Editing a minibinder against a prolyl 4-hydroxylase domain protein

A phenylalanine on a short helix lies at the heart of this site, with leucine and valine beside it and an arginine on a nearby loop. The target is a prolyl 4-hydroxylase alpha subunit Fe(2+) 2OG dioxygenase domain-containing protein from Pseudomonadota, possibly a single domain of it.

Target sequence: MIHVHDDFLSCYDELRAFADTADYAGEKNPVDGVIYPNINAKIPDAVRSEVIENLSDLLGRKPEKVTMFLRMSPAGVHVPHIAHHDLSMGQFSLMLYLNDHEQGGTGLLRHRRTGMSWAPEDPLFTAVAQADQNNTEAWAITSTAQMKQNRAAIFEAAQFHCALPVGGFGETPKDARTVLTVFFT

Starting binder, 89 residues: MARFKDPKKSQEVTIRKEGDLIRSVKLNGKPAKEMHAYYDEELGKEFIAARFDTDNEIILVIQDLKTGRIEHVELIDLKTKKYYEFKLE

A model of the two together, with the target as the first chain:
């Protein structure tokens, strides 16, 4: 299930302005060792503070192990895996959409071969799912969050998911798929 | 005991059951190095992943729990990401 919250940030204009000029050099994820292109993790303090405040309100407690970064996904950029989960990053994922149109979002996935919708704890079934990580036909979309400017989509990090559209869109920070990603527990 | 061969008959999977319980999965007579099971009540299926001495290959076995029949046996090559279906002999 994806929980959607519209107008998530009151300081959204600050985030949008930062996203337009940020340096998207890419970053190595220290947890899994994979280099993800087109990422900026130097999120403005006001944005970071409001995200944490809003998450605290939603949880009824302070979120733990908060990681956040901007990701720009222009058309044709290779990604290490299309279908994936983020269980190693925390309990929850939040995607905040910065694009001002609705032609994209996030899809939750079910692995067709095994019926798994959640990261298995079993290493053999993990390997079975990973064999299909870039085979889009091996996955059924079971629910979607449509992108909308300043919309937050929240779901459990253990759920298989992908960016929509697969393959990204646009070319610049202003017109490419741009999302603030937040992992927390 | 049920015997499953790949389409080219170069490999054989042997599955021993007691009732609906899958007791062993062998590839070319060799027992699995590890064998893990996942039961999906909604689909009414049991999934078994079996790994052998080579860490690059997994045998996936799917049993339909309504009928007790093994409906699929396949090898997943983790290096090439290719699948090879075995057929009941």
């Amino acid at each position: 299930m994806i929980h959607v919250h519209d107008d998530f940030l009151s300081c959204y204009d600050e985030l949008r302005a930062f996203a337009d000029t940020a340096d998207y050099a890419g970053e190595k994820n220290p947890v899994d060792g994979v280099i993800y292109p087109n990422i900026n993790a130097k999120i403005p303090d006001a944005v970071r503070s409001e995200v944490i405040e809003n998450l605290s309100d939603l949880l009824g407690r302070k979120p733990e192990k908060v990681t956040m970064f901007l990701r720009m996904s222009p058309a044709g950029v290779h990604v290490p895996h299309i279908a994936h989960h983020d269980l190693s990053m925390g309990q929850f994922s939040l995607m905040l959409y910065l694009n001002d149109h609705e032609q994209g979002g996030t899809g939750l996935l079910r692995h067709r071969r095994t019926g798994m919708s959640w990261a298995p704890e079993d290493p053999l079934f993990t390997a079975v799912a990973q064999a299909d990580q870039n085979n889009t036909e091996a996955w059924a979309i079971t629910s979607t969050a449509q992108m909308k400017q300043n919309r937050a989509a929240i779901f459990e990090a253990a759920q298989f998911h992908c960016a929509l559209p697969v393959g990204g869109f646009g070319e610049t920070p202003k017109d490419a798929r741009t999302v603030l990603t937040v992992f927390f527990t | 005991m049920a015997r499953f061969k790949d389409p080219k008959k170069s490999q054989e999977v042997t599955i021993r059951k007691e009732g609906d319980l899958i007791r062993s999965v062998k590839l070319n007579g060799k027992p699995a190095k590890e064998m893990h099971a996942y039961y999906d009540e909604e689909l009414g299926k049991e999934f078994i992943a079996a790994r052998f001495d080579t860490d690059n290959e997994i045998i996936l076995v799917i049993q339909d729990l309504k009928t007790g029949r093994i409906e699929h046996v396949e090898l997943i090559d983790l290096k090439t990401k290719k699948y090879y279906e075995f057929k009941l002999e």

The binder lays its strands across target helix residues P123 to D132 and loop residues R113 to M116. All structures here are predicted, and every effect on binding is computed from them rather than measured. Each design is made from, and compared with, the best so far, called the reference.

Design 1. The edits are F47M/K81S. Binder F47 rests against target T114 and F125, and binder K81 against target A131. Predicted binding is reduced, so the starting binder remains the reference. Both new residues keep those partners. Methionine may fit F125 less well than a flat ring does, but the two edits cannot be separated.

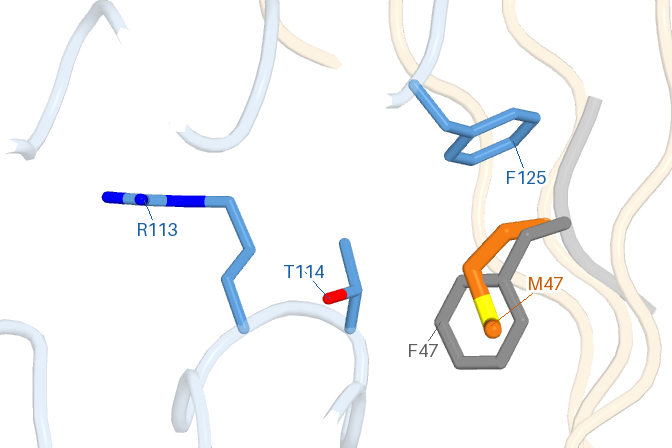
F47M near target R113, T114 and F125, with the old side chain gray, the new one orange and target residues blue. The close-ups each come from a single predicted structure, whose polar contacts are dashed; a bond that most other predictions lack is treated as absent in the text.

Design 2. A49Y replaces a strand 5 alanine that touches target L124 and F125. The design ranks far worse and is dropped. The binder can no longer be placed reliably, probably because a tyrosine ring does not fit where a methyl group meets the helix.

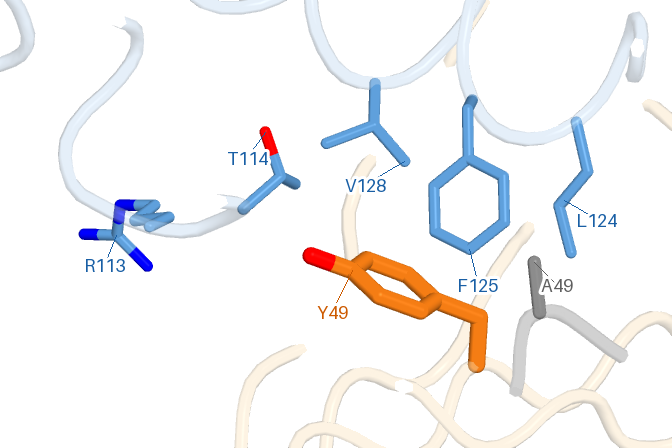
A49Y with target R113, T114, L124, F125 and V128.

Design 3. A37S changes a strand 4 residue that only grazes target F125. Computed binding goes up, and this becomes the reference. Serine makes the same marginal contact, so the interface offers no clear explanation.

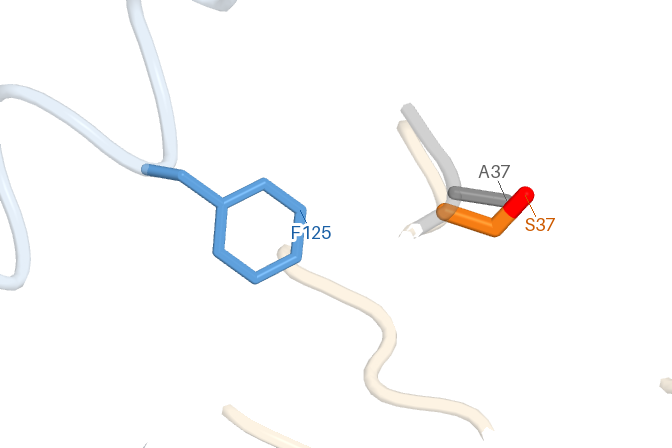
A37S beside target F125.

Design 4. Y38M/Y83W replaces two binder tyrosines. Y38 lies against target M116 and F125, while Y83 leans on target R113 and hydrogen-bonds to D132. The pair ranks better and is carried forward. M38 keeps the same partners. W83 retains its predecessor's interactions and adds packing against V128 and D132, while binder E74 stops packing against R113. The larger indole plausibly covers more of the helix while still donating a hydrogen bond, though neither edit is tested alone.

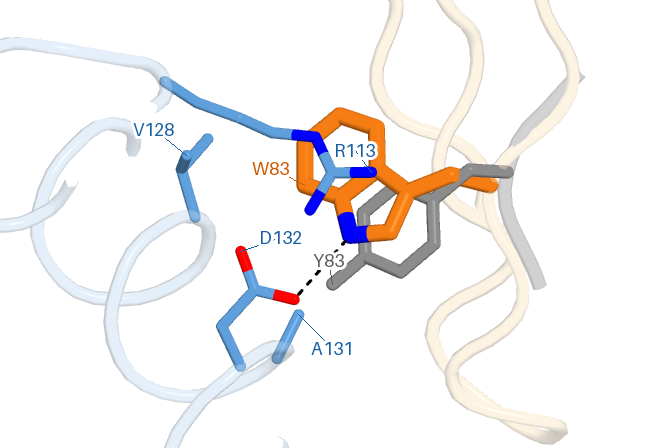
Y83W among target R113, V128, A131 and D132.

Design 5. T54P alters a binder loop residue with no lasting target contact. Computed binding goes down, and threonine stays. Proline makes no contact either; its rigid backbone may distort the loop between two interface strands.

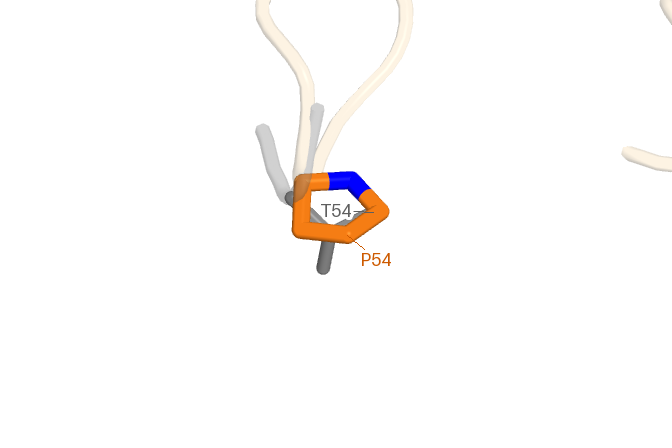
T54P, with no target residue near enough to draw.

Design 6. D20N removes a charge from another binder loop that does not engage the target. Predicted binding is sharply reduced, and the edit is discarded. N20 also stays clear of the target, while binder L60 gains contact with target R113. These contacts do not account for so large a loss.

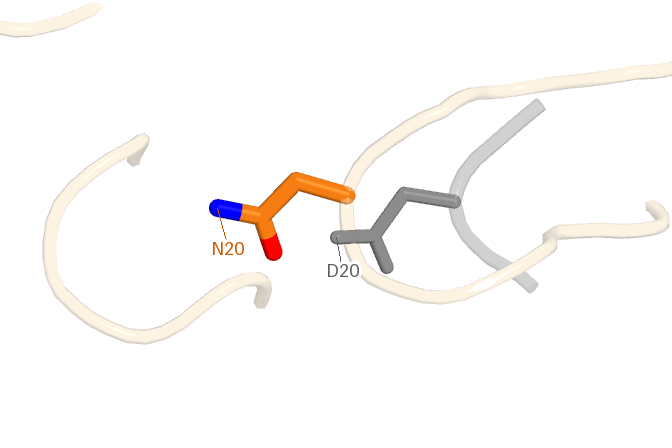
D20N, with no target residue in range.

Design 7. The edits are H36M/F47V/A49V/K81R. Binder H36 hydrogen-bonds to target D122 and lies against D122, P123 and L124. Binder F47 meets target T114 and F125, A49 meets L124 and F125, and K81 meets A131. This design ranks worse, leaving the reference in place. M36 touches D122 and F125 but loses the hydrogen bond and the P123 and L124 contacts. The other edited positions keep their partners, and binder M38 and L60 pick up target T114 and R113, respectively. The lost hydrogen bond is a plausible cause, but it is not isolated.

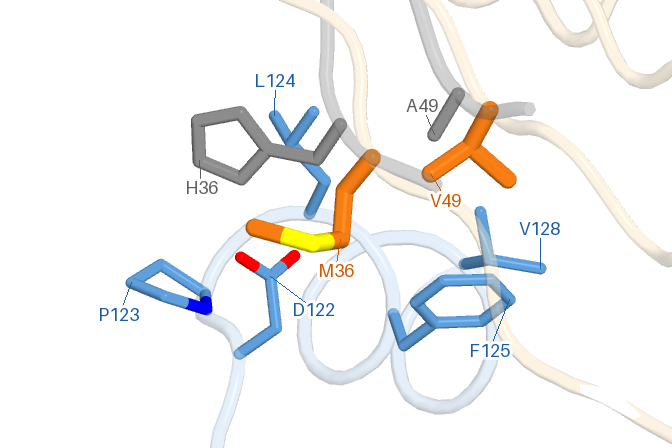
H36M/A49V with target D122, P123, L124, F125 and V128.

Design 8. L60D swaps a strand 6 leucine that sits against target T114. Computed binding falls steeply, so leucine is retained. No dependable complex is predicted. Burying a carboxylate here probably costs it its water while also removing nonpolar packing.

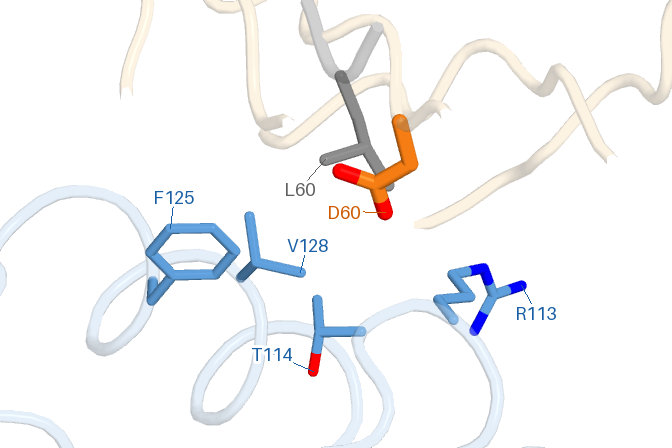
L60D near target R113, T114, F125 and V128.

Design 9. I58W changes the strand 6 residue in contact with target V128. It ranks far worse and is not kept. The binder's placement becomes uncertain, suggesting that there is too little room for an indole against this part of the helix.

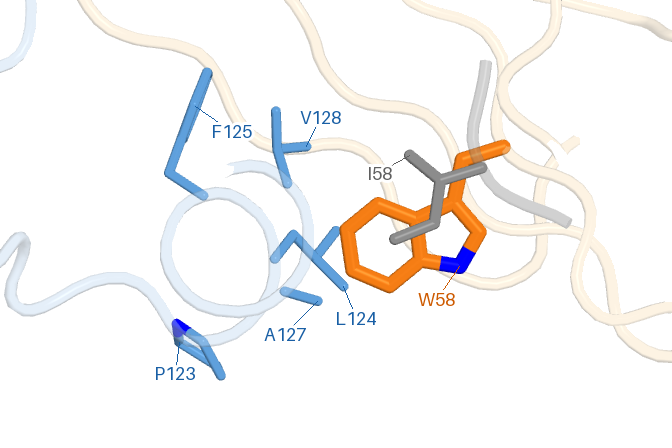
I58W facing target P123, L124, F125, A127 and V128.

Design 10. The edits are M1G/I48V/A49Y/Q63V. Binder M1 and Q63 have no stable target contact, I48 brushes target F125, and A49 sits against L124 and F125. Predicted binding is greatly reduced, and the reference stands. Again no reliable arrangement emerges. A49Y does this alone in design 2, making it the likely cause and leaving the other edits unjudged.

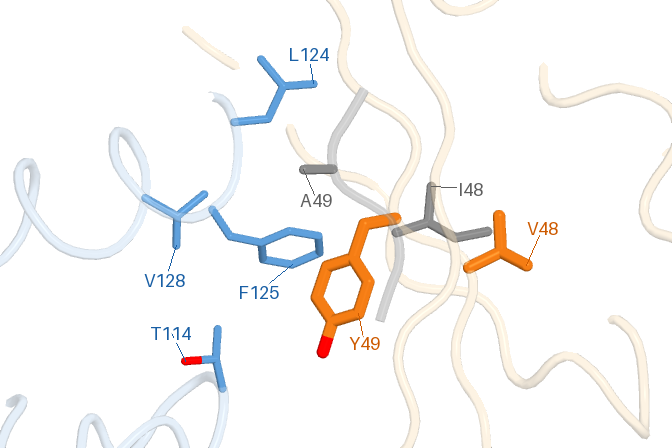
A49Y/I48V laid onto the earlier design's pose, with target T114, L124, F125 and V128.

Design 11. E74M replaces the strand 7 glutamate that forms a salt bridge with target R113. Predicted binding is essentially unchanged, and the edit is not adopted. Methionine only skims R113. The salt bridge may contribute little overall, as is common for charge pairs exposed to water.

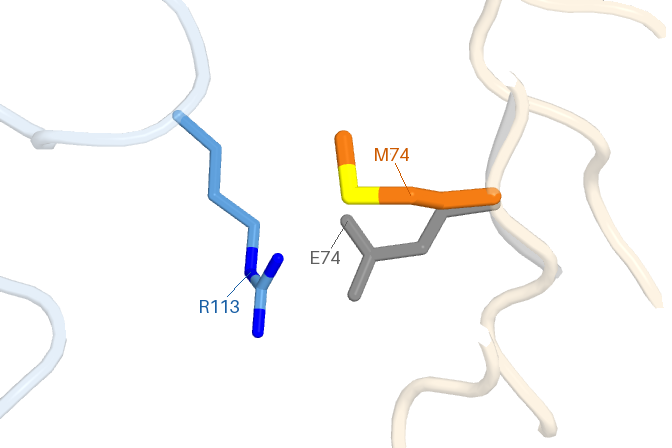
E74M beside target R113.

Design 12. A49V, now alone, alters the alanine facing target L124 and F125. It ranks about the same, so the reference keeps alanine. Valine touches both residues, which suggests room for a small branched group, though not for tyrosine. The loss in design 7 therefore probably involves its other edits.

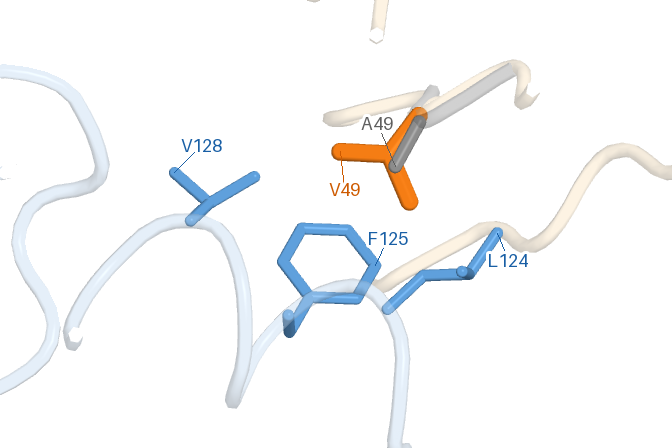
A49V against target L124, F125 and V128.

Design 13. D40S changes a strand 4 aspartate without a persistent target partner. Predicted binding is improved, and the edit joins the reference. Serine has no partner either, so direct contacts leave the gain unexplained.

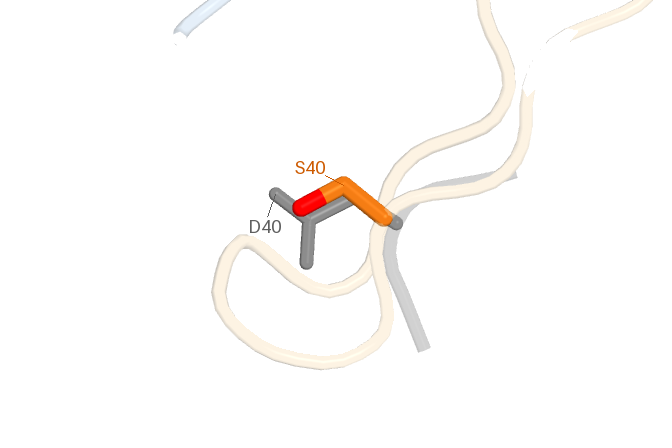
D40S, with no target residue close enough to show.

Design 14. The edits are I22V/H72T/E74D/Y84V. Of these binder residues, only E74 steadily engages the target, through its salt bridge to R113. The design ranks better, and all four edits go forward. The shorter D74 keeps the salt bridge, and the others still make no steady contact. The gain could come from the bridge's geometry or from changes within the binder's sheet; no single edit can be credited.

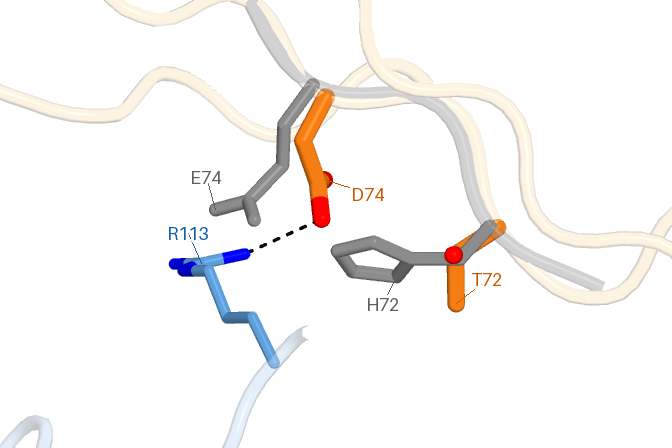
E74D/H72T near target R113.

Design 15. N28D/K81S pairs a binder loop position that lacks target contact with the lysine resting on target A131. Computed binding holds roughly level, and neither edit is kept. D28 stays off the target. S81 hydrogen-bonds to the backbone of A131 and makes a backbone hydrogen bond to target N135, while binder E85 gains a salt bridge with R113. These polar contacts may do little more than replace interactions with water.

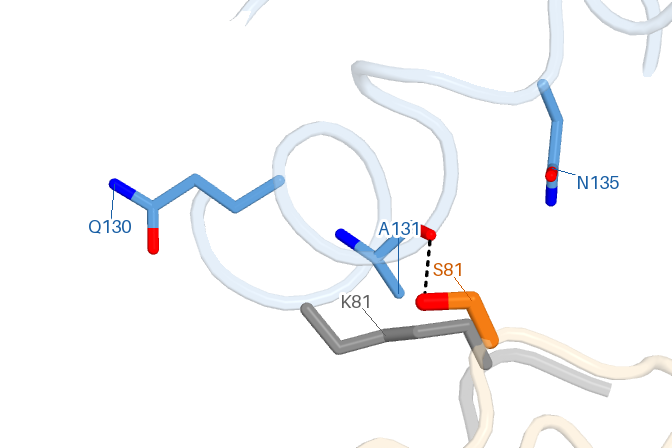
K81S with target Q130, A131 and N135.

Design 16. The edits are R3K/K5F/R23K/F47I. Only binder F47 has steady target contacts, with T114 and F125. The ranking hardly moves, and the reference is retained. I47 keeps both partners. Binder E42 gains packing and a salt bridge with target R110, and binder L43 meets T114 as L60 leaves it. Isoleucine seems tolerated here, although the new contacts could be masking a cost.

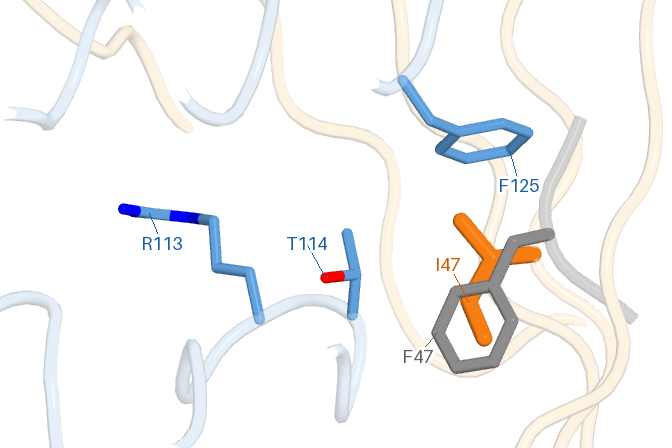
F47I near target R113, T114 and F125.

The overall best is design 14, which carries I22V/A37S/Y38M/D40S/H72T/E74D/Y83W/Y84V. It ranks far better than the start, and its interface is predicted with confidence.

Final binder: MARFKDPKKSQEVTIRKEGDLVRSVKLNGKPAKEMHSMYSEELGKEFIAARFDTDNEIILVIQDLKTGRIETVDLIDLKTKKWVEFKLE

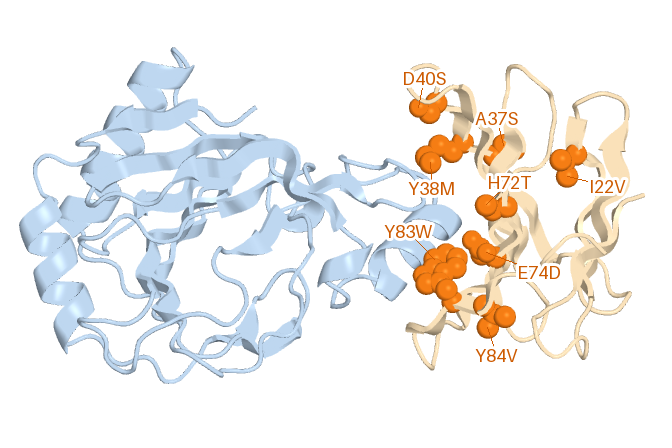
The final complex, with the target pale blue, the binder pale orange and side chains that differ from the start as orange spheres.

The predictions favor a close-fitting, largely nonpolar sheet face over target L124, F125, V128 and T114, supplied by binder M38, F47, A49, I58 and L60. Position 49 suits a small side chain, alanine or valine, while 58 and 60 suit their aliphatic residues. Position 47 favors phenylalanine, with isoleucine a possible substitute; methionine and valine appear only in combinations that rank worse.

Around that core, the favored design has H36 hydrogen-bonding to target D122, and W83 spanning target R113, V128 and D132. An acid at binder position 74 pairs with R113 but appears dispensable, and extra polar contacts at the rim need not raise predicted binding.

The predictions argue against large aromatics at binder positions 49 and 58, aspartate at 60, proline at 54 and asparagine at 20. They favor serine at 37 and 40, a reminder that positions with little or no target contact can also change how a design ranks.